Student: What surface does this nanobody cover on its target, an antibiotic biosynthesis monooxygenase from Hyphomicrobiales?

The target sequence is: MTARRDGYAVIVTFAVEPAYREAFRHAILGNASASRTLEPGCSVFDVCESEDGSEVFLYEIYDSEAAFREHLATDHFRRFDALVAPWVVDKRVKTYHRLVKD

The starting nanobody is: DVQLVESGGGVVQPGGSLRLSCVASGYAISLYSMGWYRQAPGKEREKVAHIMTDGTTFYADSAKGRFTISRDESKNTVYLQMNSLRPEDTAAYYCRADLNVLLPSYWGQGTLVTVSS

In silico complex, binder last:
């Protein structure tokens, strides 16, 4: 049995200012939809939240690190980033190479 | 390689002032949003102040009216001016740089601030 790397995973957890949780939810869902619709290199963009909505979890899959860098240069991401950055109390970002079975 | 080095911490009496500095190397701070965070022993790290690439500033309620974040792009340095210091401000203070919300933050090693008589 062999495995290969196929895909670039980006995992993000945000802690969001209480007053802006609903606004953040709308913004991130819009960014997720735009990413999946407009970026051929983005195959997964899942948005999850904790029970009280205080933390938001993202699971993103891109074709490659280069495709993720293209995502960061898009108009929809740049607008999202500028809007939500002040609402983010803290974040954790980890990246992985996705493994698939040959 | 991005590095952030904080300085300016120390021991001061209540009501005193300190100016913290965060010198960045390996990138121009004009491309990053910059923030100050603090962590008291046994507590979670909390945001204190933040300055966006366009110069817009944000402050935690505990800091409003007493602390001022600013930057000097020519020195690649971000400052936190802390006035009217209180014992509750005692913490390790950290500088943070963010290119955007989806990339990892860069953190300094911290500078200690102790407010006690």
């Amino acid at each position: 049995m062999t495995a290969r790397r196929d895909g670039y995973a980006v995992i993000v957890t945000f802690a969001v200012e209480p007053a802006y949780r609903e606004a953040f939810r709308h913004a991130i869902l819009g960014n997720a939809s735009a990413s999946r619709t407009l970026e051929p290199g983005c195959s997964v963009f899942d948005v999850c939240e904790s029970e009280d909505g205080s933390e938001v979890f993202l699971y993103e899959i891109y074709d490659s690190e280069a495709a993720f860098r293209e995502h960061l240069a898009t108009d929809h991401f740049r607008r999202f980033d500028a809007l939500v950055a002040p609402w983010v109390v803290d974040k954790r970002v980890k990246t992985y190479h996705r493994l698939v079975k040959d | 390689d991005v590095q952030l080095v904080e300085s300016g911490g120390g021991v001061v009496q209540p009501g005193g002032s300190l100016r913290l500095s965060c010198v960045a190397s390996g990138y121009a701070i004009s491309l990053y949003s910059m923030g100050w965070y603090r962590q008291a022993p046994g507590k979670e790290r909390e945001k204190v102040a933040h300055i966006m690439t366009d110069g817009t500033t944000f402050y935690a309620d505990s800091a409003k009216g007493r602390f001022t974040i600013s930057r000097d792009e020519s020195k690649n340095t971000v400052y936190l001016q802390m006035n009217s210091l209180r014992p509750e401000d005692t913490a390790a203070y950290y500088c943070r740089a963010d290119l955007n919300v989806l990339l990892p933050s860069y953190w300094g090693q911290g500078t200690l601030v102790t407010v006690s008589s």

Tutor: It covers a largely hydrophobic patch where helices meet strands. The structures and binding effects we discuss all come from computed models of the complex, not from measurements. Numbering runs sequentially along each chain, with no antibody scheme.

In the binder's CDR3 loop, Val101, Leu102 and Leu103 lie among target side chains that include Phe14, Phe68, Leu72, Phe77 and Phe80. Binder Arg96 and Asp98 form salt bridges with target Asp90 and Lys91, respectively. CDR2 covers target Ala85 and Pro86, while the binder's framework residues Tyr37 and Lys47 hydrogen-bond to the nearby target backbone.

Student: Is the Y32L mutant worse at binding than the starting design?

Tutor: No, it is predicted to be better, and becomes the current lead. Neither tyrosine nor leucine at this CDR1 position keeps a consistent contact with the target, so the contacts don't explain the gain.

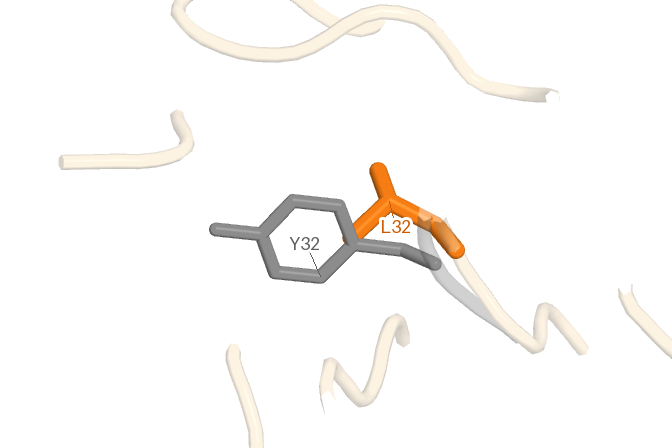
Y32L, with the old side chain gray and the new one orange; target residues, blue in close-ups, are too distant to appear here. The close-ups each come from a single predicted structure, whose polar contacts are dashed; the text counts only contacts that most of the models share.

Student: Would ordering L102V/L103Y give me a better binder than I have now?

Tutor: No, a far worse one is predicted. Both leucines lie against target Phe68 and Leu72, and the mutant has no reliable placement. Shortening one side chain while enlarging its neighbour may spoil the fit.

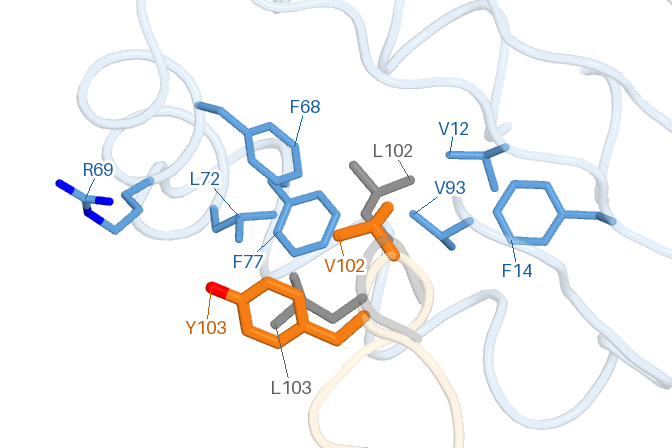
L102V/L103Y beside target Phe68, Leu72 and Phe77.

Student: True or false: N100R/V101N binds less tightly than the current lead.

Tutor: True, far less tightly in the prediction, with no dependable bound arrangement. Binder Asn100 normally touches target Phe77, and Val101 nestles among target Phe14, Phe77, Phe80, Val84 and Ala85. A polar amide probably suits that oily pocket poorly, though the long, charged arginine could also be responsible.

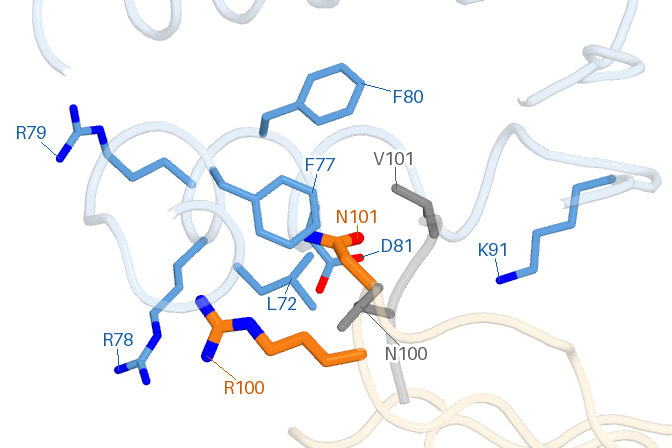
N100R/V101N laid onto the earlier design's pose, near target Phe77, Phe80 and Asp81.

Student: Is N100S/P104S worth pursuing for binding?

Tutor: No, it is expected to bind much worse, and its position on the target is uncertain. In the current lead, Asn100 meets target Phe77 and Pro104 meets target Val93. Two serines may offer less packing surface and a floppier loop.

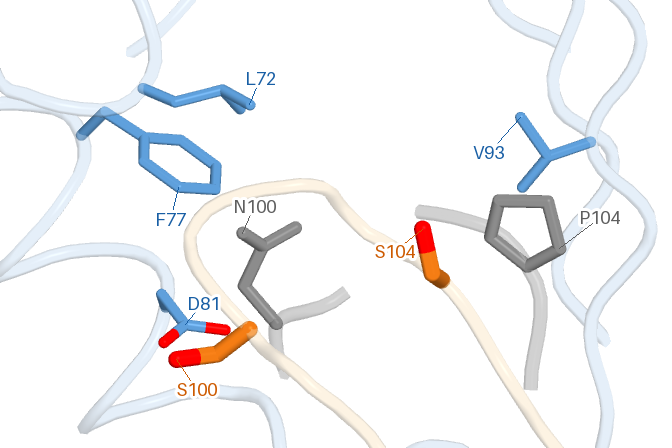
N100S/P104S superimposed on the earlier design's pose, near target Phe77 and Val93.

Student: Is F58S worse at binding than the current lead?

Tutor: Yes, it is predicted to be worse. Binder Phe58 in CDR2 rests on target Pro86, which serine only grazes, and binder Arg96 loses a hydrogen bond to the backbone of target Val89. The proline ring seems to prefer a nonpolar partner here.

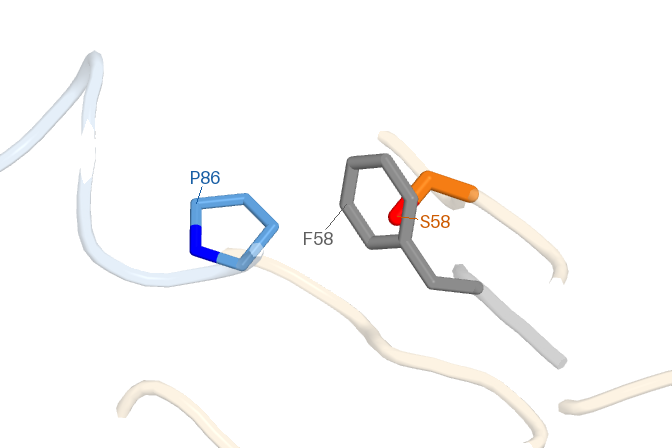
F58S beside target Pro86.

Student: Would L103F/S105G give me a better binder?

Tutor: No, a much worse one in the model, with no convincing complex. Binder Leu103 fits against target Phe68 and Leu72, while Ser105 just brushes target Lys91. The rigid ring might crowd the site, or glycine might loosen CDR3.

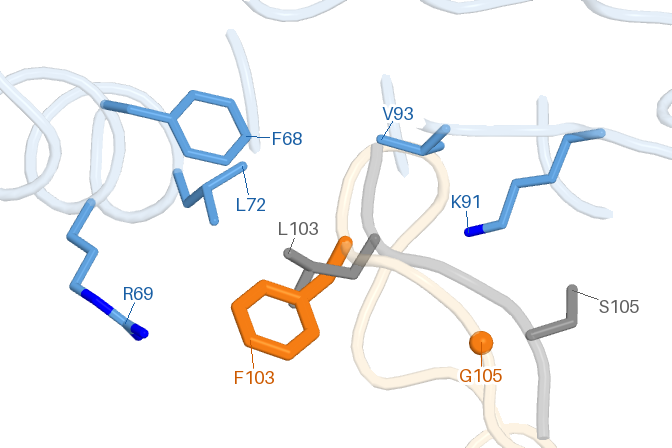
L103F/S105G with target Phe68, Leu72 and Lys91.

Student: True or false: R96Y/L103F binds less tightly than the current lead.

Tutor: True, predicted binding is far weaker, and no trustworthy pose emerges. Tyrosine replaces the arginine that hydrogen-bonds to the backbone of target Val89. This mutant shares L103F with the previous one, which casts suspicion on phenylalanine, but neither isolates it.

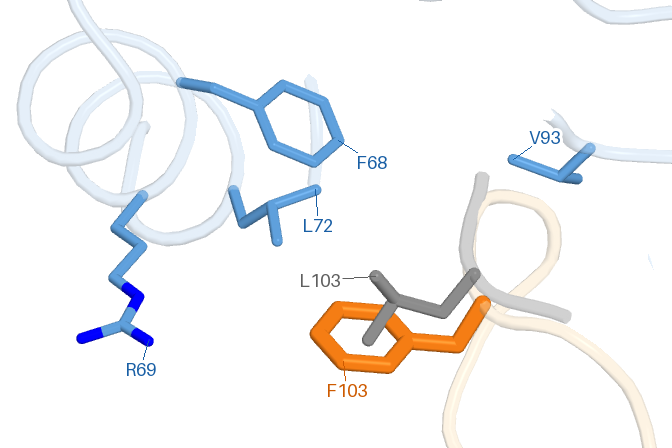
The L103F swap near target Phe68, Arg69 and Leu72.

Student: Is D98G/L103N worth pursuing?

Tutor: No, it is computed to bind far worse and cannot be placed with confidence. Glycine removes the charge that pairs with target Lys91, and asparagine puts a polar group where leucine meets target Phe68 and Leu72. Either loss could matter.

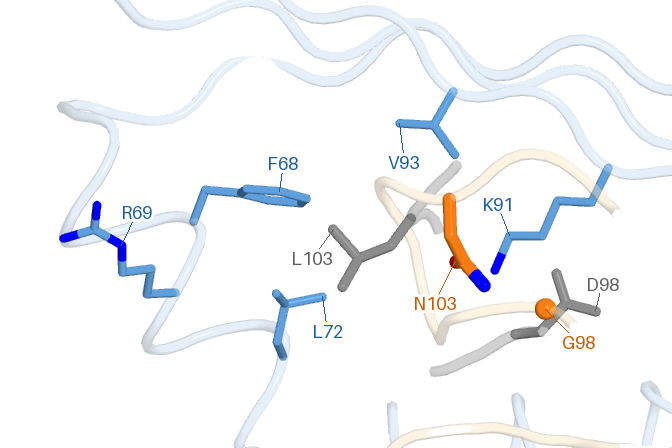
D98G/L103N with target Phe68, Leu72 and Lys91.

Student: Is M52L/S105K worse than the current lead?

Tutor: Yes, far worse by prediction, with no clear way of docking. Binder Met52 lies over target Ala85 and Pro86, where branched leucine may fit awkwardly. The new lysine could also be repelled by target Lys91, which binder Ser105 skims.

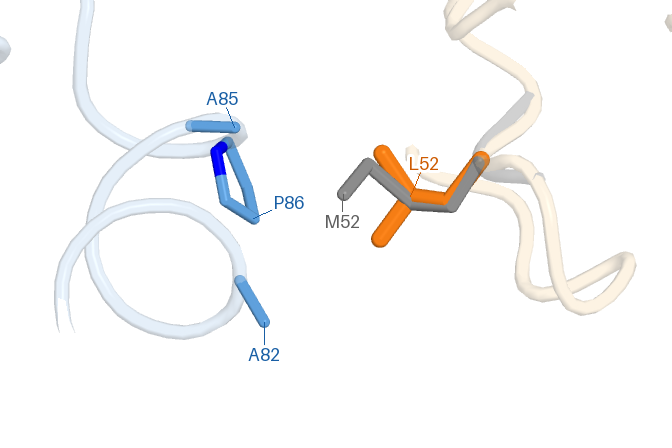
M52L laid onto the earlier design's pose, beside target Ala82, Ala85 and Pro86.

Student: Would ordering T53K/F58V give me a better binder?

Tutor: Yes, a better one is predicted, and both swaps join Y32L in the current lead. Binder Thr53 has no lasting contact, whereas lysine reaches target Asp81 to form a salt bridge. Binder Val58 keeps the packing against target Pro86, although Arg96 loses its bond to target Val89. The new charge pair is a plausible cause, but the swaps aren't tested separately.

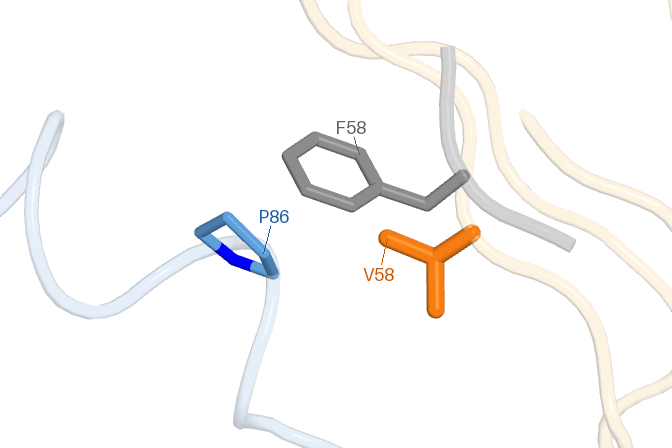
The F58V swap beside target Pro86.

Student: True or false: V58T binds less tightly than the current lead.

Tutor: True, as modelled. Threonine is shaped like valine but trades a methyl for a hydroxyl, and it hardly meets target Pro86. As with serine, this suggests that nonpolar surface matters here. Binder Tyr37 and Arg96 also rearrange their bonds to the target backbone, and Arg96 loses its salt bridge with target Asp90.

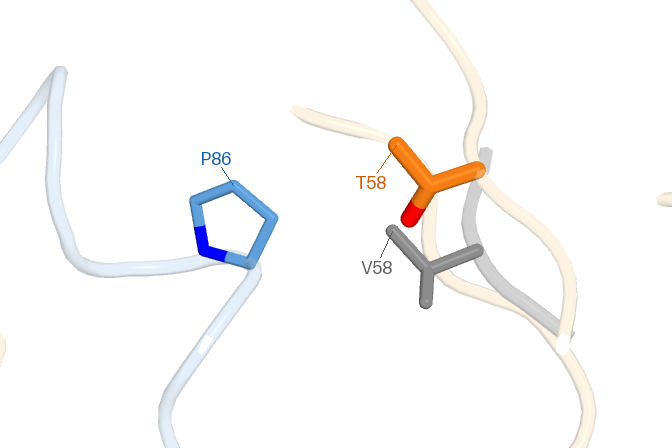
V58T beside target Pro86.

Student: Is S105E worth pursuing for binding?

Tutor: No, it is predicted to bind much worse. Despite its opposite charge, glutamate only skims target Lys91, as serine does. Meanwhile binder Arg96 comes close to that lysine, positive against positive, and binder Tyr37 loses its bond to the backbone of target Val89. The damage may therefore be indirect.

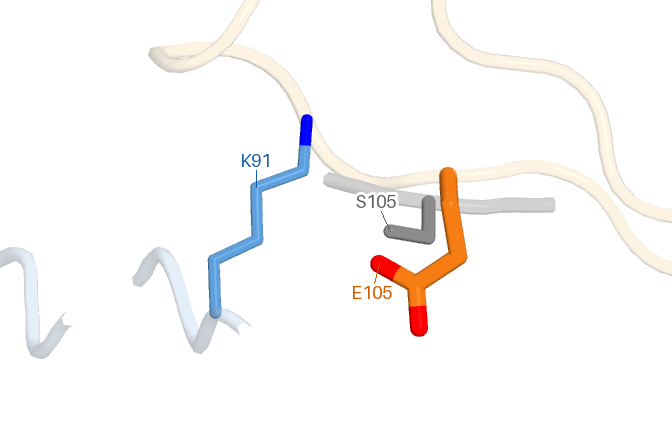
S105E near target Lys91.

Student: Is V58T/L102S worse at binding than the current lead?

Tutor: Yes, it is expected to be worse. Binder Thr58 loses hold of target Pro86. Binder Leu102 touches target Val12, Phe68, Leu72 and Phe77, and serine keeps only Phe77. Since V58T is unfavorable alone, the serine's share is unclear.

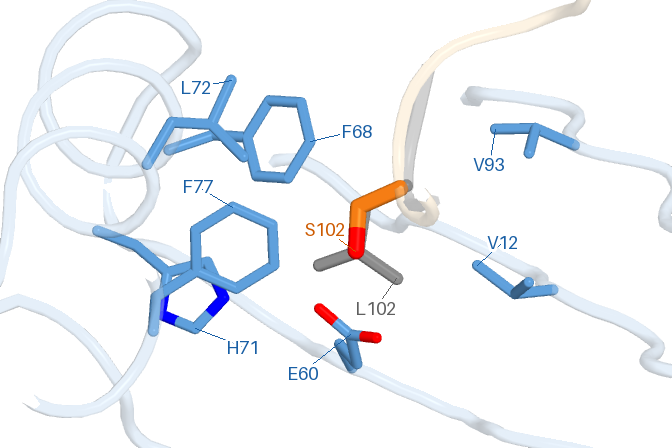
The L102S swap among target Val12, Phe68, Leu72 and Phe77.

Student: Would L102Y/L103E give me a better binder?

Tutor: No, a worse one, the prediction says. Tyrosine keeps the contacts of binder Leu102 and adds hydrogen bonds to target Glu60 and His71. Glutamate retains the backbone bond to target Lys91 but gives up the packing of binder Leu103 on target Phe68 and Leu72. Binder Tyr37 and Arg96 also lose their links to target Val89 and Asp90. These losses may outweigh whatever tyrosine offers.

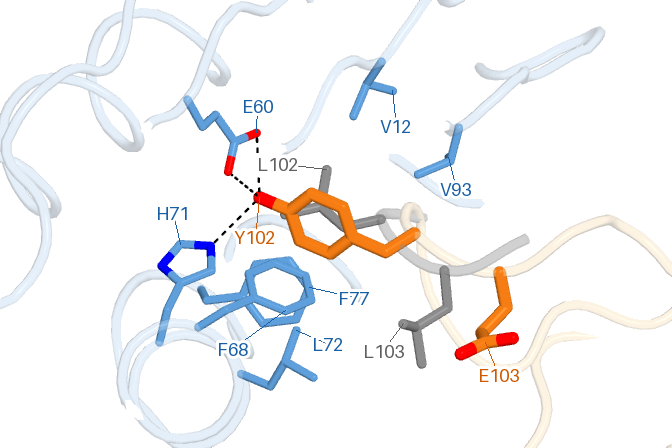
L102Y/L103E with target Glu60, Phe68, His71 and Leu72.

Student: True or false: M52S/P104D binds less tightly than the current lead.

Tutor: False; predicted binding is roughly equal, so the current lead stays. Serine gives up most of methionine's contact with target Ala85 and Pro86, but binder His50 now leans on both, perhaps compensating. Aspartate only grazes target Val93, where proline sits snugly.

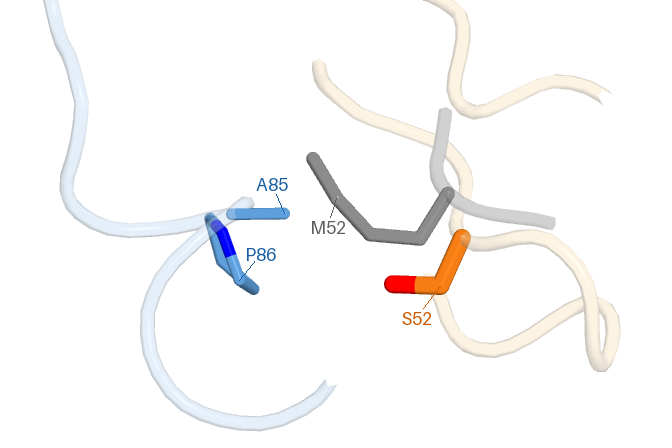
The M52S swap beside target Ala85 and Pro86.

Student: Is M52S/T56S worth pursuing?

Tutor: Yes, it is predicted to bind better, and both swaps enter the current lead. Again binder His50 settles against target Pro86 as residue 52 shrinks, while Arg96 loses its salt bridge with target Asp90. Binder residue 56 has no persistent contact before or after. The contacts don't clearly explain the gain, and neither swap can take sole credit.

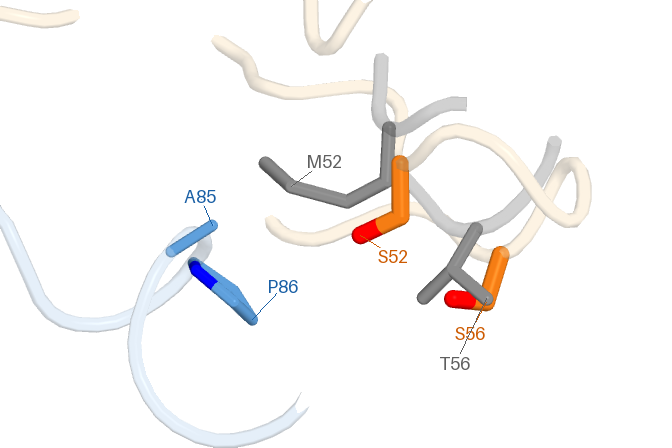
M52S/T56S with target Ala85 and Pro86.

Student: Is L103W worse at binding than the current lead?

Tutor: Yes, it is modelled as worse. Tryptophan still touches target Phe68 and Leu72, keeps the backbone bond to target Lys91, and also reaches target Arg69. No lost contact accounts for the result; perhaps the large ring fits less comfortably than leucine.

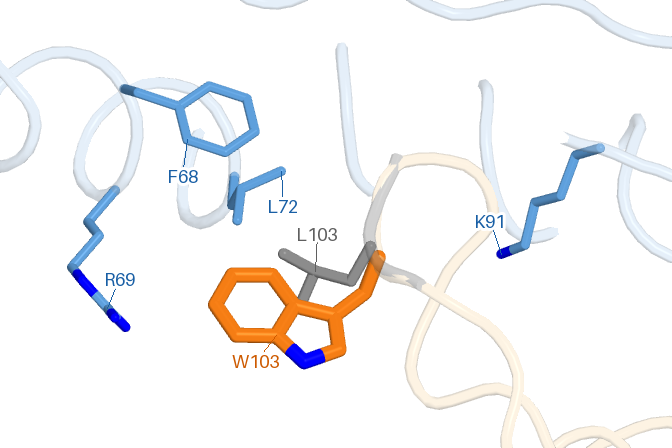
L103W with target Phe68, Arg69, Leu72 and Lys91.

Student: Would ordering L102V/L103F give me a better binder?

Tutor: No, a far worse one is expected. Both positions lose target Phe68 while keeping Leu72. Binder Pro104 also comes away from target Val93, and Tyr37 loses its bond to target Val89. Both new residues are hydrophobic, so shape appears to matter too.

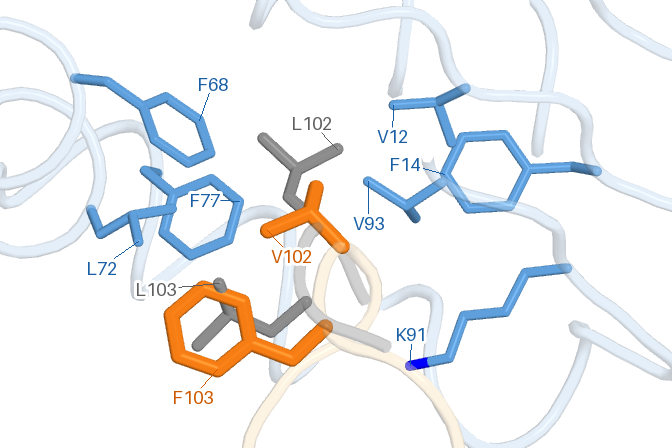
L102V/L103F among target Phe68, Leu72, Phe77 and Val93.

Student: True or false: K53S/D98L binds less tightly than the current lead.

Tutor: True, far less tightly by prediction, with no credible bound pose. The swaps remove the binder's charged partners for target Asp81 and Lys91. Losing both salt bridges is a likely cause, though their shares can't be separated.

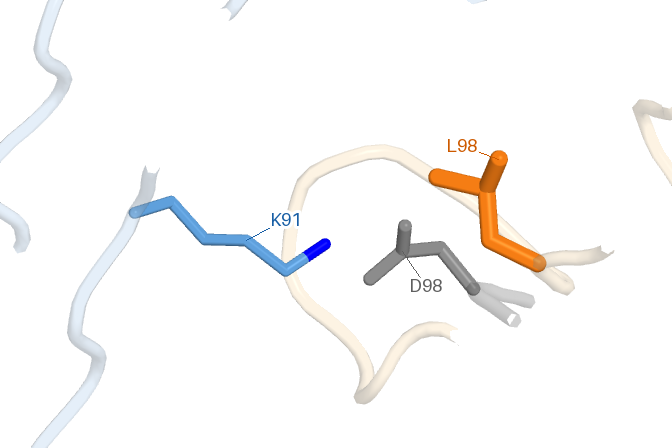
The D98L swap beside target Lys91.

Student: Which design comes out best overall?

Tutor: The one carrying Y32L/M52S/T53K/T56S/F58V. It is predicted to bind far better than the start, and its interface is modelled with confidence.

Its sequence is: DVQLVESGGGVVQPGGSLRLSCVASGYAISLLSMGWYRQAPGKEREKVAHISKDGSTVYADSAKGRFTISRDESKNTVYLQMNSLRPEDTAAYYCRADLNVLLPSYWGQGTLVTVSS

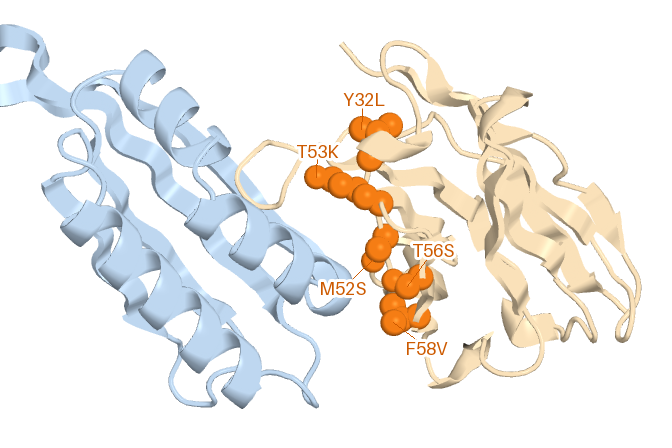
The whole final complex, with the target pale blue, the binder pale orange and the side chains that differ from the start as orange spheres.

Student: So what does this target want from a binder?

Tutor: The predictions favor a compact aliphatic stretch in CDR3: Val101 in the pocket around target Phe14, Phe77 and Phe80, and Leu102 and Leu103 against target Phe68 and Leu72. Binder Asn100 and Pro104 flank it, and the loop's backbone hydrogen-bonds to target Asp81 and Lys91.

Around that core, they favor complementary charges, with binder Lys53 facing target Asp81 and binder Asp98 facing target Lys91. Target Pro86 is best served by a nonpolar residue at binder position 58, where valine suffices, and position 52 can be small when binder His50 covers the patch. Binder Tyr37, Lys47 and Arg96 hold the target backbone from Pro86 to Val89.

They argue against serine or threonine at binder position 58, tryptophan at 103 and glutamate at 105, each unfavorable on its own. Every mutant that alters binder positions 101 to 103 also fares worse, even when it adds contacts, although most carry two swaps and leave the individual effects uncertain.